# Mutating a nanobody against ZapA

The target is the cell division protein ZapA from Clostridia.

Target sequence: MAMADKKERSKARIEILGQEYVLKGTEPPEYLEMIGRFVAHRTEQVTKNYPFYNPTKVAVLVSLQLADELHKLKEDYEKIVEELRVLDKIHKIG

Starting nanobody, numbered sequentially along the chain: QVQLQESGGGLVQAGGSLRLSCAASGNTSRISVMGWYRQAPGKERELVASIYRGGGTDYADSVKGRFTISRDNAKNTVYLQMNSLKPEDTAVYYCAAQRKQPPLELVPEDDDDFYWGQGTQVTVSS

Modelled complex:
């Protein structure tokens, strides 16, 4: 918003599929490193399970797996929120 | 990876006008805000005016009503029209640009979020 807030974002050096990247973000460097390690681990697992995939295909599959997990986690979250809303409604009535 | 070049400074008598220009070059597509700072001798650099990609503007209280910031998107150039100049406006004026700062992105080794020009002198004589 204001140009007076001159602050560089956090940086982390990460390695995925044998390639090094510089990751910038608004979270602390430790978080960026954690995200990088998580993705690196997943790409290693996919490479192990699909040894004929090129790196692009490995990255695409990891992306799809994470999207699937995110969607399922969102569904689980919404179930929990609805259960809490029902319980809260019962509490206020009783 | 962004270069900023100021122009338009000079010597002017009190009550006069000057127009500063700042041309941005390089990887300018991600610049979200451009603006002007000034630094008088012995003082801290202060924000004078800023303009956002969407057209919104901000001004320091000391220049409101006298200075106008504007942008030519086609030329990646920002202007500062300075009217009713006072000796207190004497300073080196620096163009600045701020890149979009998404929560997470891959960047080159030497990436910067904020860029400065080299400055242009404005001197207002009484």
């Amino acid at each position: 918003m204001a140009m007076a807030d001159k602050k560089e974002r956090s940086k982390a050096r990460i390695e995925i599929l044998g390639q090094e990247y510089v990751l910038k973000g608004t979270e602390p460097p430790e978080y960026l490193e954690m995200i990088g390690r998580f993705v690196a681990h997943r790409t290693e697992q996919v490479t192990k399970n699909y040894p004929f995939y090129n790196p692009t295909k490995v990255a695409v599959l990891v992306s799809l797996q994470l999207a699937d997990e995110l969607h399922k986690l969102k569904e689980d979250y919404e179930k929990i929120v609805e259960e809490l809303r029902v319980l809260d409604k019962i509490h206020k009535i009783g | 990876q962004v270069q900023l070049q100021e122009s338009g400074g000079g010597l002017v008598q009190a009550g006069g006008s000057l127009r500063l220009s700042c041309a941005a070059s390089g990887n300018t597509s991600r610049i979200s805000v451009m603006g002007w700072y000034r630094q008088a001798p012995g003082k801290e650099r202060e924000l004078v005016a800023s303009i956002y990609r969407g057209g919104g503007t901000d001004y320091a209280d000391s220049v409101k009503g006298r200075f106008t910031i504007s942008r030519d998107n086609a030329k990646n150039t920002v202007y500062l029209q300075m009217n009713s100049l006072k000796p207190e406006d004497t300073a080196v004026y620096y163009c600045a640009a701020q890149r979009k700062q998404p929560p997470l992105e891959l960047v080159p080794e030497d990436d910067d979020d904020f860029y400065w020009g080299q400055g242009t002198q404005v001197t207002v004589s009484s």

Nothing here is measured at the bench: all structures and outcomes are computed predictions.

## CDR3 at target Arg9 and Lys24

The first variant pairs Q101Y with D113V in the binder's CDR3. In the starting design, which is the initial reference, Gln101 hydrogen-bonds to the backbone of target Lys7 and lies against Arg9. Asp113 forms salt bridges with target Arg9 and Lys24 and hydrogen-bonds to Glu8 and Arg9, although Glu8 shares its charge.

Predicted binding is greatly reduced. The model finds no reliable placement for the nanobody, so new contacts cannot be read. Removing an acid from between basic target residues may contribute, but the mutations are not separated.

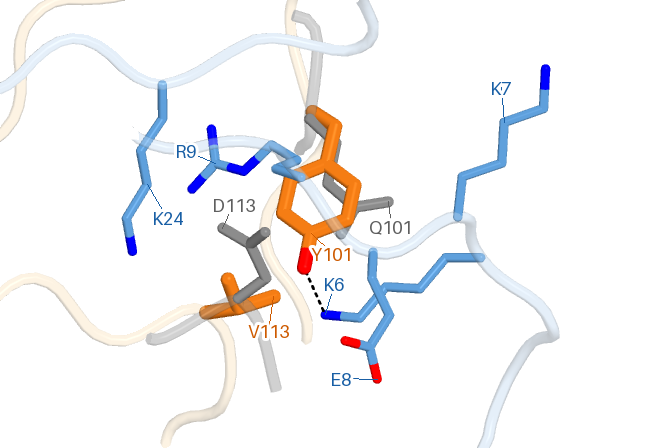
Q101Y and D113V near target Lys7, Glu8, Arg9 and Lys24, with old side chains gray, new ones orange and target residues blue. Dashes in these pictures mark polar contacts in a single prediction; the discussion ignores those that don't recur across predictions.

E105Y and L106I fall where CDR3 runs along a target strand. Binder Glu105 makes a salt bridge with target Arg9 and pairs its backbone with that of Lys24, while Leu106 rests on target Tyr21 and Leu23.

This pair is predicted to be strongly deleterious, and the complex has no dependable geometry. Tyrosine cannot supply the charge that complements Arg9, and isoleucine branches closer to the backbone than leucine. Either difference could be responsible.

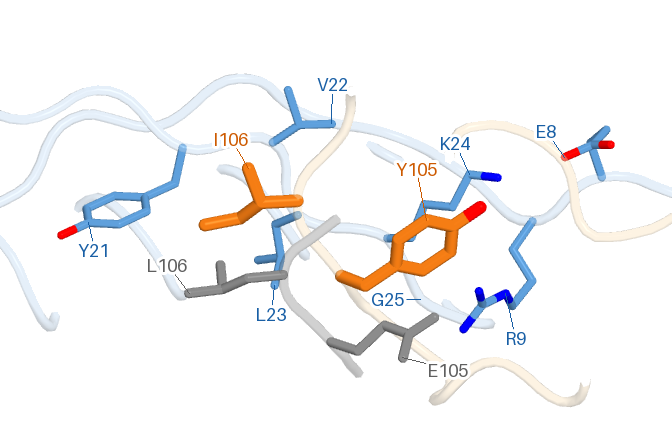
E105Y and L106I, overlaid on the earlier design's pose, with target Arg9, Tyr21, Leu23 and Lys24.

## The flanks of CDR3

A96S and F114I alter opposite ends of the loop. Binder Ala96 only grazes target Met3, whereas Phe114 packs against Met3 and Lys6.

Predicted binding is essentially unchanged, and the reference stays. Ser96 remains at the fringe of Met3. Ile114 contacts target Lys6 and Lys7, and its backbone hydrogen-bonds to Glu8, which suggests that an aliphatic side chain can stand in for the ring.

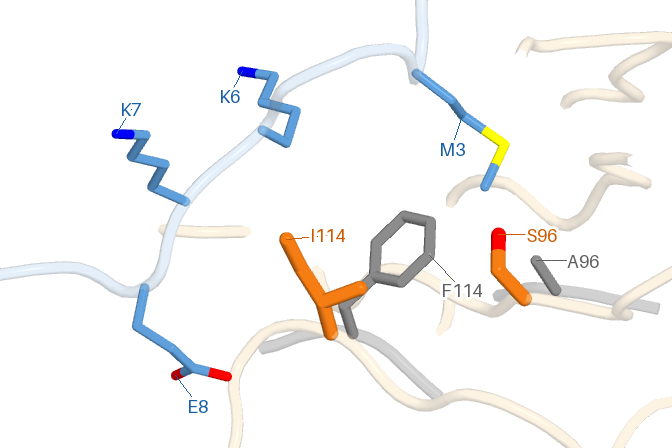
A96S and F114I beside target Met3, Lys6, Lys7 and Glu8.

D112M replaces a binder aspartate that sits close to the like charge of target Glu8.

The mutation is predicted to be neutral and is not adopted. Met112 only brushes target Glu8 and Lys24, and binder Tyr52 loses its hydrogen bond to the backbone of target Met1. Any relief of repulsion appears to be small or offset.

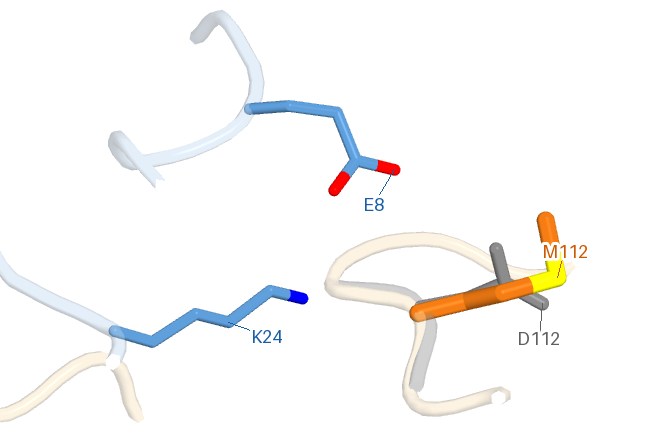
D112M with target Glu8 and Lys24.

The next variant combines D112M with P102L. Binder Pro102 hydrogen-bonds through its backbone to target Arg9, and Asp112 again starts beside Glu8.

By the model, this variant is more likely to bind, and it becomes the reference with both mutations. Leu102 keeps the backbone bond, while Met112 stays peripheral. Binder Asp113 now packs against Arg9, Phe114 gains a backbone bond to Glu8, and Arg99 is no longer close to the like charge of Arg9, although Tyr52 lets go of Met1. Since D112M alone is neutral, the gain points to P102L or to the combination. Removing the proline ring may let the loop settle differently.

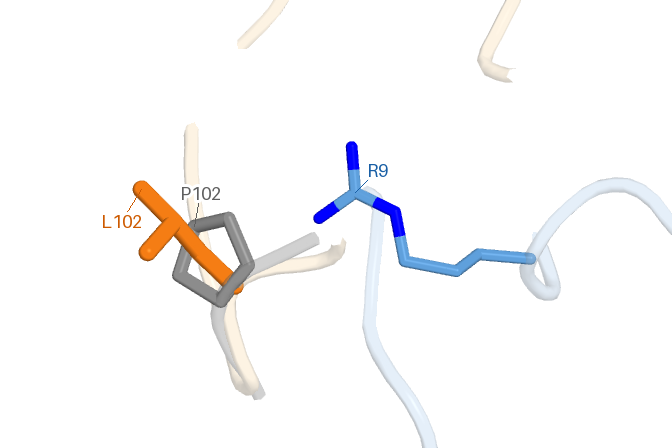
P102L next to target Arg9.

## CDR3 across the target's strand and loop

L102M and L106K each replace a binder leucine. Leu102 holds the backbone bond to target Arg9, and Leu106 covers Tyr21 and Leu23.

The variant is far less likely to bind, by the model, which cannot settle on a bound arrangement. Placing a charged lysine on a hydrophobic patch is a plausible cause, though Met102 may share the blame.

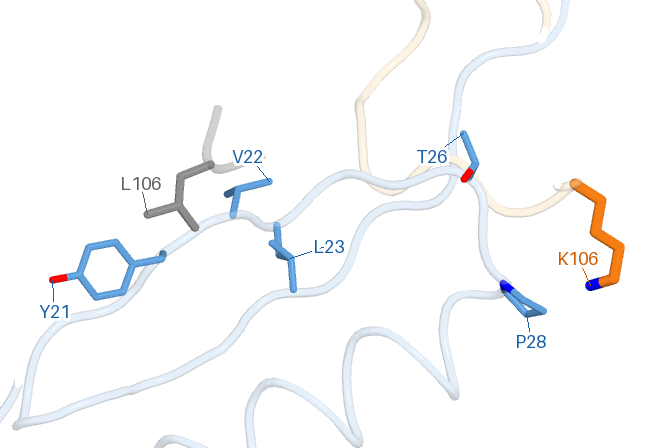
L106K, superimposed on the earlier design's pose, with target Tyr21, Val22 and Leu23.

D113Y and F114L change neighboring binder residues. Asp113 bridges target Arg9 and Lys24, while Phe114 lies against Lys6 and bonds through its backbone to Glu8.

The predicted effect is neutral, so the reference is retained. Tyr113 stretches along target Lys6, Lys7 and Glu8 and hydrogen-bonds to the Lys6 backbone, and Leu114 contacts Met3. Binder Gln101 trades its bond to Lys7 for one to Arg9, and Asp111 loses its backbone bond to Lys24. The new packing seems to compensate for the lost salt bridges, so Asp113 is not indispensable in the model.

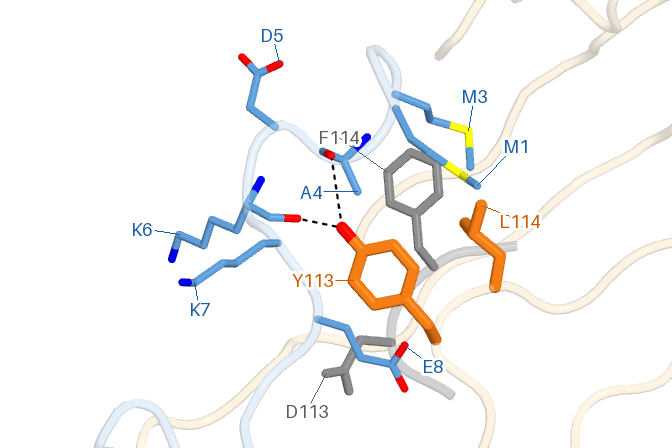
D113Y and F114L among target Met3, Lys6, Lys7 and Glu8.

Q101K and D113S remove the binder glutamine that bonds to the target Lys7 backbone and the aspartate that pairs with Arg9 and Lys24.

Predicted binding drops sharply, with no trustworthy structure to inspect. The pair makes the loop more positive beside basic target residues, and serine is probably too small to offer the substitute packing seen with Tyr113. The share of each mutation is unknown.

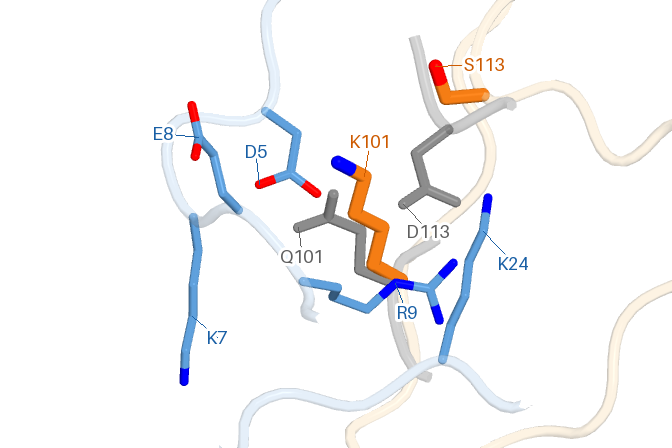
Q101K and D113S near target Lys7, Glu8, Arg9 and Lys24.

P103L comes together with D113N. The backbone of binder Pro103 hydrogen-bonds to that of target Thr26, and Asp113 has its salt bridges to Arg9 and Lys24.

The combination is predicted to be highly deleterious and leaves the nanobody's position uncertain. Asparagine keeps the shape of aspartate without its charge, while leucine removes a backbone restraint that may position the loop at Thr26. Either loss could matter.

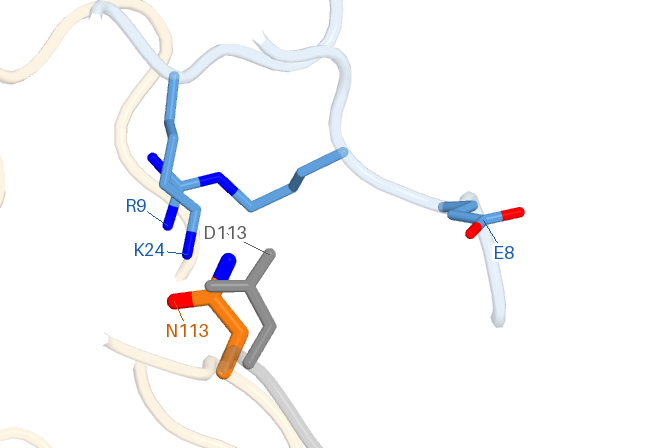
D113N with target Glu8, Arg9 and Lys24.

## From target Lys6 to Lys24

A96E introduces an acid at the base of CDR3, where binder Ala96 has no consistent contact with the target in the reference.

This mutation is predicted to be beneficial and is carried forward. Glu96 packs against target Lys6 and forms a salt bridge with it. In the binder framework, Tyr37 gains a hydrogen bond to Lys6, and Arg45 takes over from Leu47 against Met3. Binder Asp111 adds a backbone bond to target Lys11, while Glu105 loses its packing on Arg9. Glutamate probably has the reach and charge to secure Lys6, which alanine and serine lack.

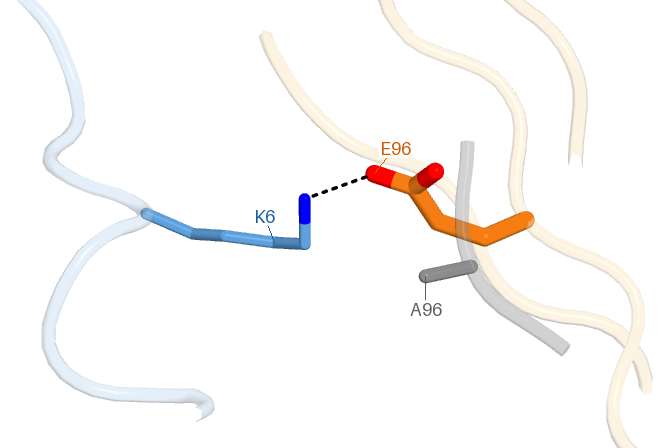
A96E beside target Lys6.

L106K is now paired with V107R. Binder Leu106 sits on target Tyr21 and Leu23. Val107 pairs its backbone with target Val22 and packs against Val22 and Lys24.

Predicted binding is much reduced, and no credible complex emerges. Both mutations put positive charge onto a largely nonpolar strand surface, with Lys24 nearby. Every variant that replaces Leu106 fares badly, although each also carries another mutation.

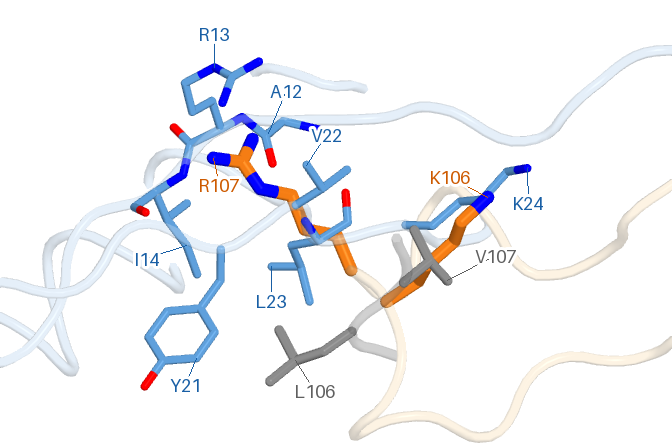
L106K and V107R, placed on the earlier design's pose, with target Tyr21, Val22, Leu23 and Lys24.

Q101W exchanges the binder glutamine that hydrogen-bonds to the target Lys7 backbone and leans on Arg9.

The model rates this variant less likely to bind. Trp101 packs against target Arg9 and Thr26, and binder Glu105 regains its packing on Arg9, but the bond to Lys7 is gone. The added surface contact apparently does not make up for that polar anchor.

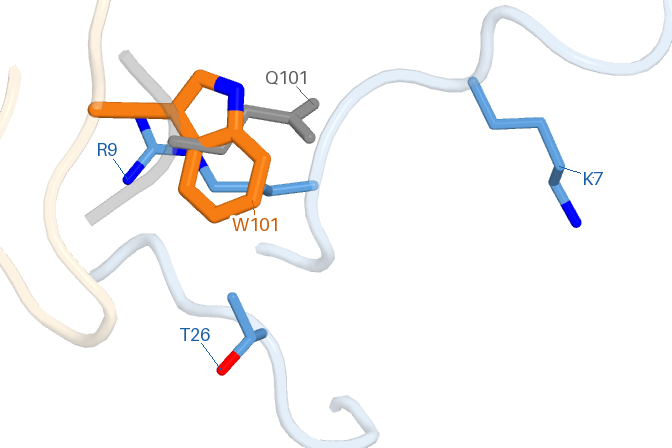
Q101W with target Lys7, Arg9 and Thr26.

Q101R is combined with D111T. Binder Gln101 again starts with its Lys7 bond and Arg9 contact. Asp111 has a salt bridge to target Lys24 and backbone bonds to Lys11 and Lys24.

Predicted binding is improved, and both mutations enter the reference. Arg101 preserves the Lys7 bond and packs against Arg9 despite their like charges, while Thr111 only skims Lys24. Binder Leu104 gains contact with target Ile35, and Glu105 packs against Arg9. The added packing may outweigh the less favorable charges, but the contacts do not fully explain the gain, and neither mutation is tested alone.

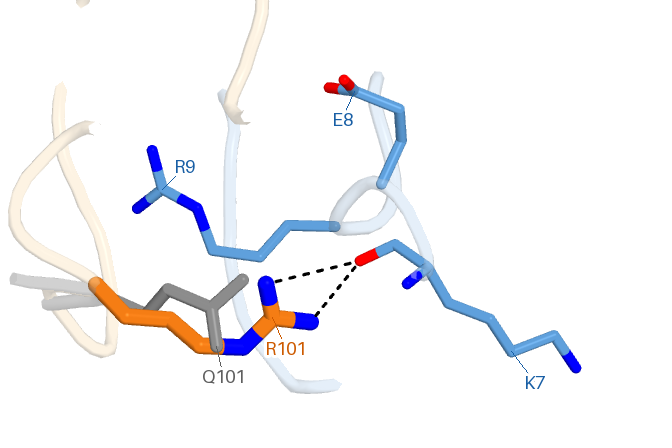
Q101R near target Lys7, Glu8 and Arg9.

## The target's N-terminal segment

F114S removes the binder ring that lies against target Met1, Lys6 and Lys7, at a position whose backbone bonds to Glu8.

The mutation is predicted to be deleterious. Ser114 makes only glancing contact with Glu8. Binder Tyr37 loses its hold on Lys6, and the salt bridge from Glu96 to Lys6 disappears. Nonpolar bulk here probably helps position Lys6, consistent with the neutral variants carrying isoleucine or leucine.

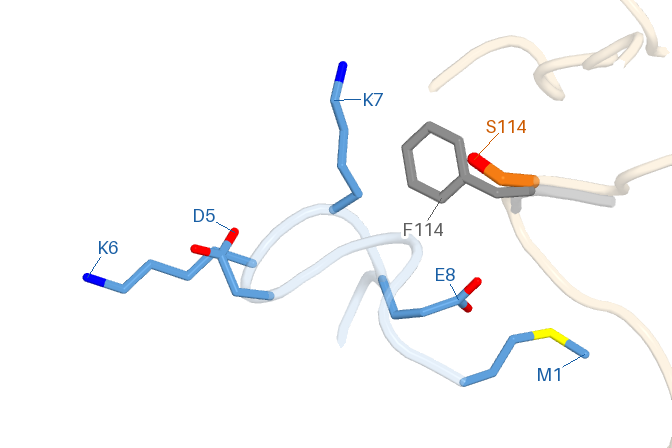
F114S with target Met1, Lys6, Lys7 and Glu8.

K100P and D113P put prolines on both sides of CDR3. Binder Lys100 is at the edge of target Arg9, whereas Asp113 is bonded to Glu8, Arg9 and Lys24.

By the model, binding becomes far less likely, and the docking is unresolved. Proline restricts the backbone and cannot donate a backbone hydrogen bond, and at 113 it also removes the charge. A distorted loop is plausible, but cannot be assigned to either site.

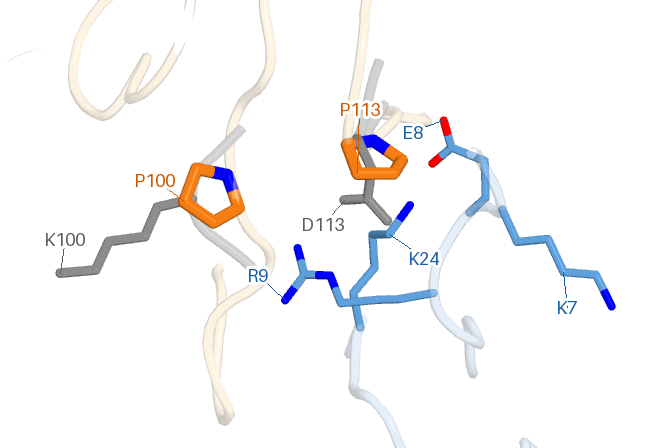
K100P and D113P, overlaid on the earlier design's pose, with target Glu8, Arg9 and Lys24.

E96A returns binder position 96 to alanine, removing the glutamate that packs against target Lys6 and pairs with its charge.

Predicted binding is reduced. Ala96 makes only faint contact with target Met1. Binder Tyr37 loses its bond to Lys6, Arg45 leaves Met3, and Met112 comes away from Glu8. The reversal supports the inference that Glu96 organizes this part of the interface.

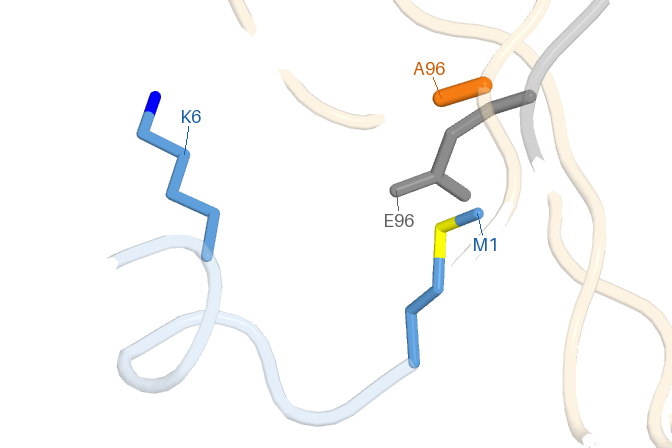
E96A beside target Met1 and Lys6.

L102F is paired with T111S. Binder Leu102 bonds through its backbone to target Arg9, and Thr111 is in marginal contact with Lys24.

The pair is predicted to be deleterious, so the reference stands. Phe102 keeps the backbone bond and Ser111 gains one to Lys24, but binder Leu104 loses target Ile35. A small shift of the loop tip may be the cost, though its source is not isolated.

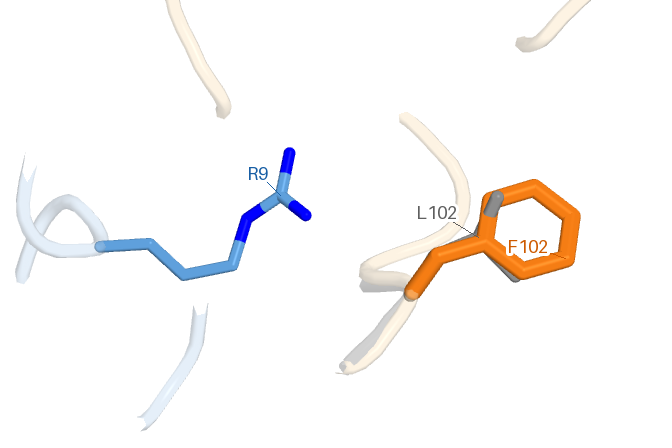
L102F next to target Arg9.

## What ZapA wants from a binder

The best design carries A96E, Q101R, P102L, D111T and D112M. Its predicted binding is greatly improved over the start, and its interface is modelled with confidence.

Final sequence: QVQLQESGGGLVQAGGSLRLSCAASGNTSRISVMGWYRQAPGKERELVASIYRGGGTDYADSVKGRFTISRDNAKNTVYLQMNSLKPEDTAVYYCEAQRKRLPLELVPEDTMDFYWGQGTQVTVSS

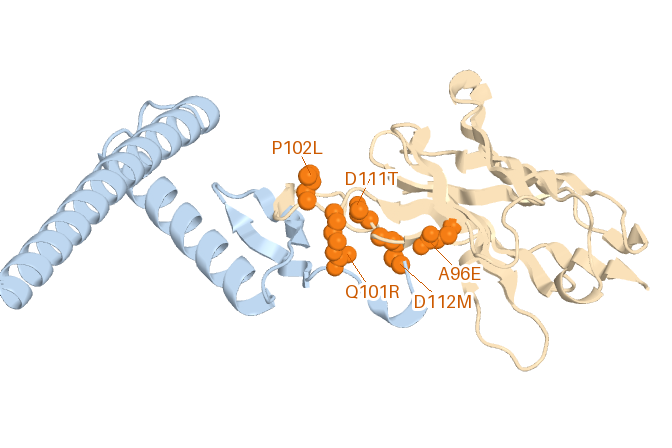
The whole final complex, with the target pale blue, the binder pale orange and side chains that differ from the start as orange spheres.

The predictions favor a CDR3 that lies along the target's strand, with binder positions 103, 105 and 107 pairing backbone to backbone with target Thr26, Lys24 and Val22. Nonpolar side chains suit this surface: binder Leu104 on target Leu23 and Ile35, Leu106 on Tyr21 and Leu23, and Val107 on Val22.

The target's basic residues favor well-placed acids. The clearest evidence is for binder Glu96 at target Lys6, supported by framework Tyr37 and a large nonpolar residue at 114. Binder Glu105 and Asp113 meet target Arg9, with Asp113 also reaching Lys24, and Glu109 pairs with Arg13. Position 101 does best with a donor to the Lys7 backbone, as glutamine or arginine provides, and leucine is favored at 102 alongside Met112.

The predictions argue against alanine in place of Glu96, serine at 114 and tryptophan at 101. With less certainty, because the mutations come in pairs, they also discourage positive charge at 106 and 107, replacing Pro103 or Glu105, adding prolines to the loop, and giving up Asp113 without compensating contacts.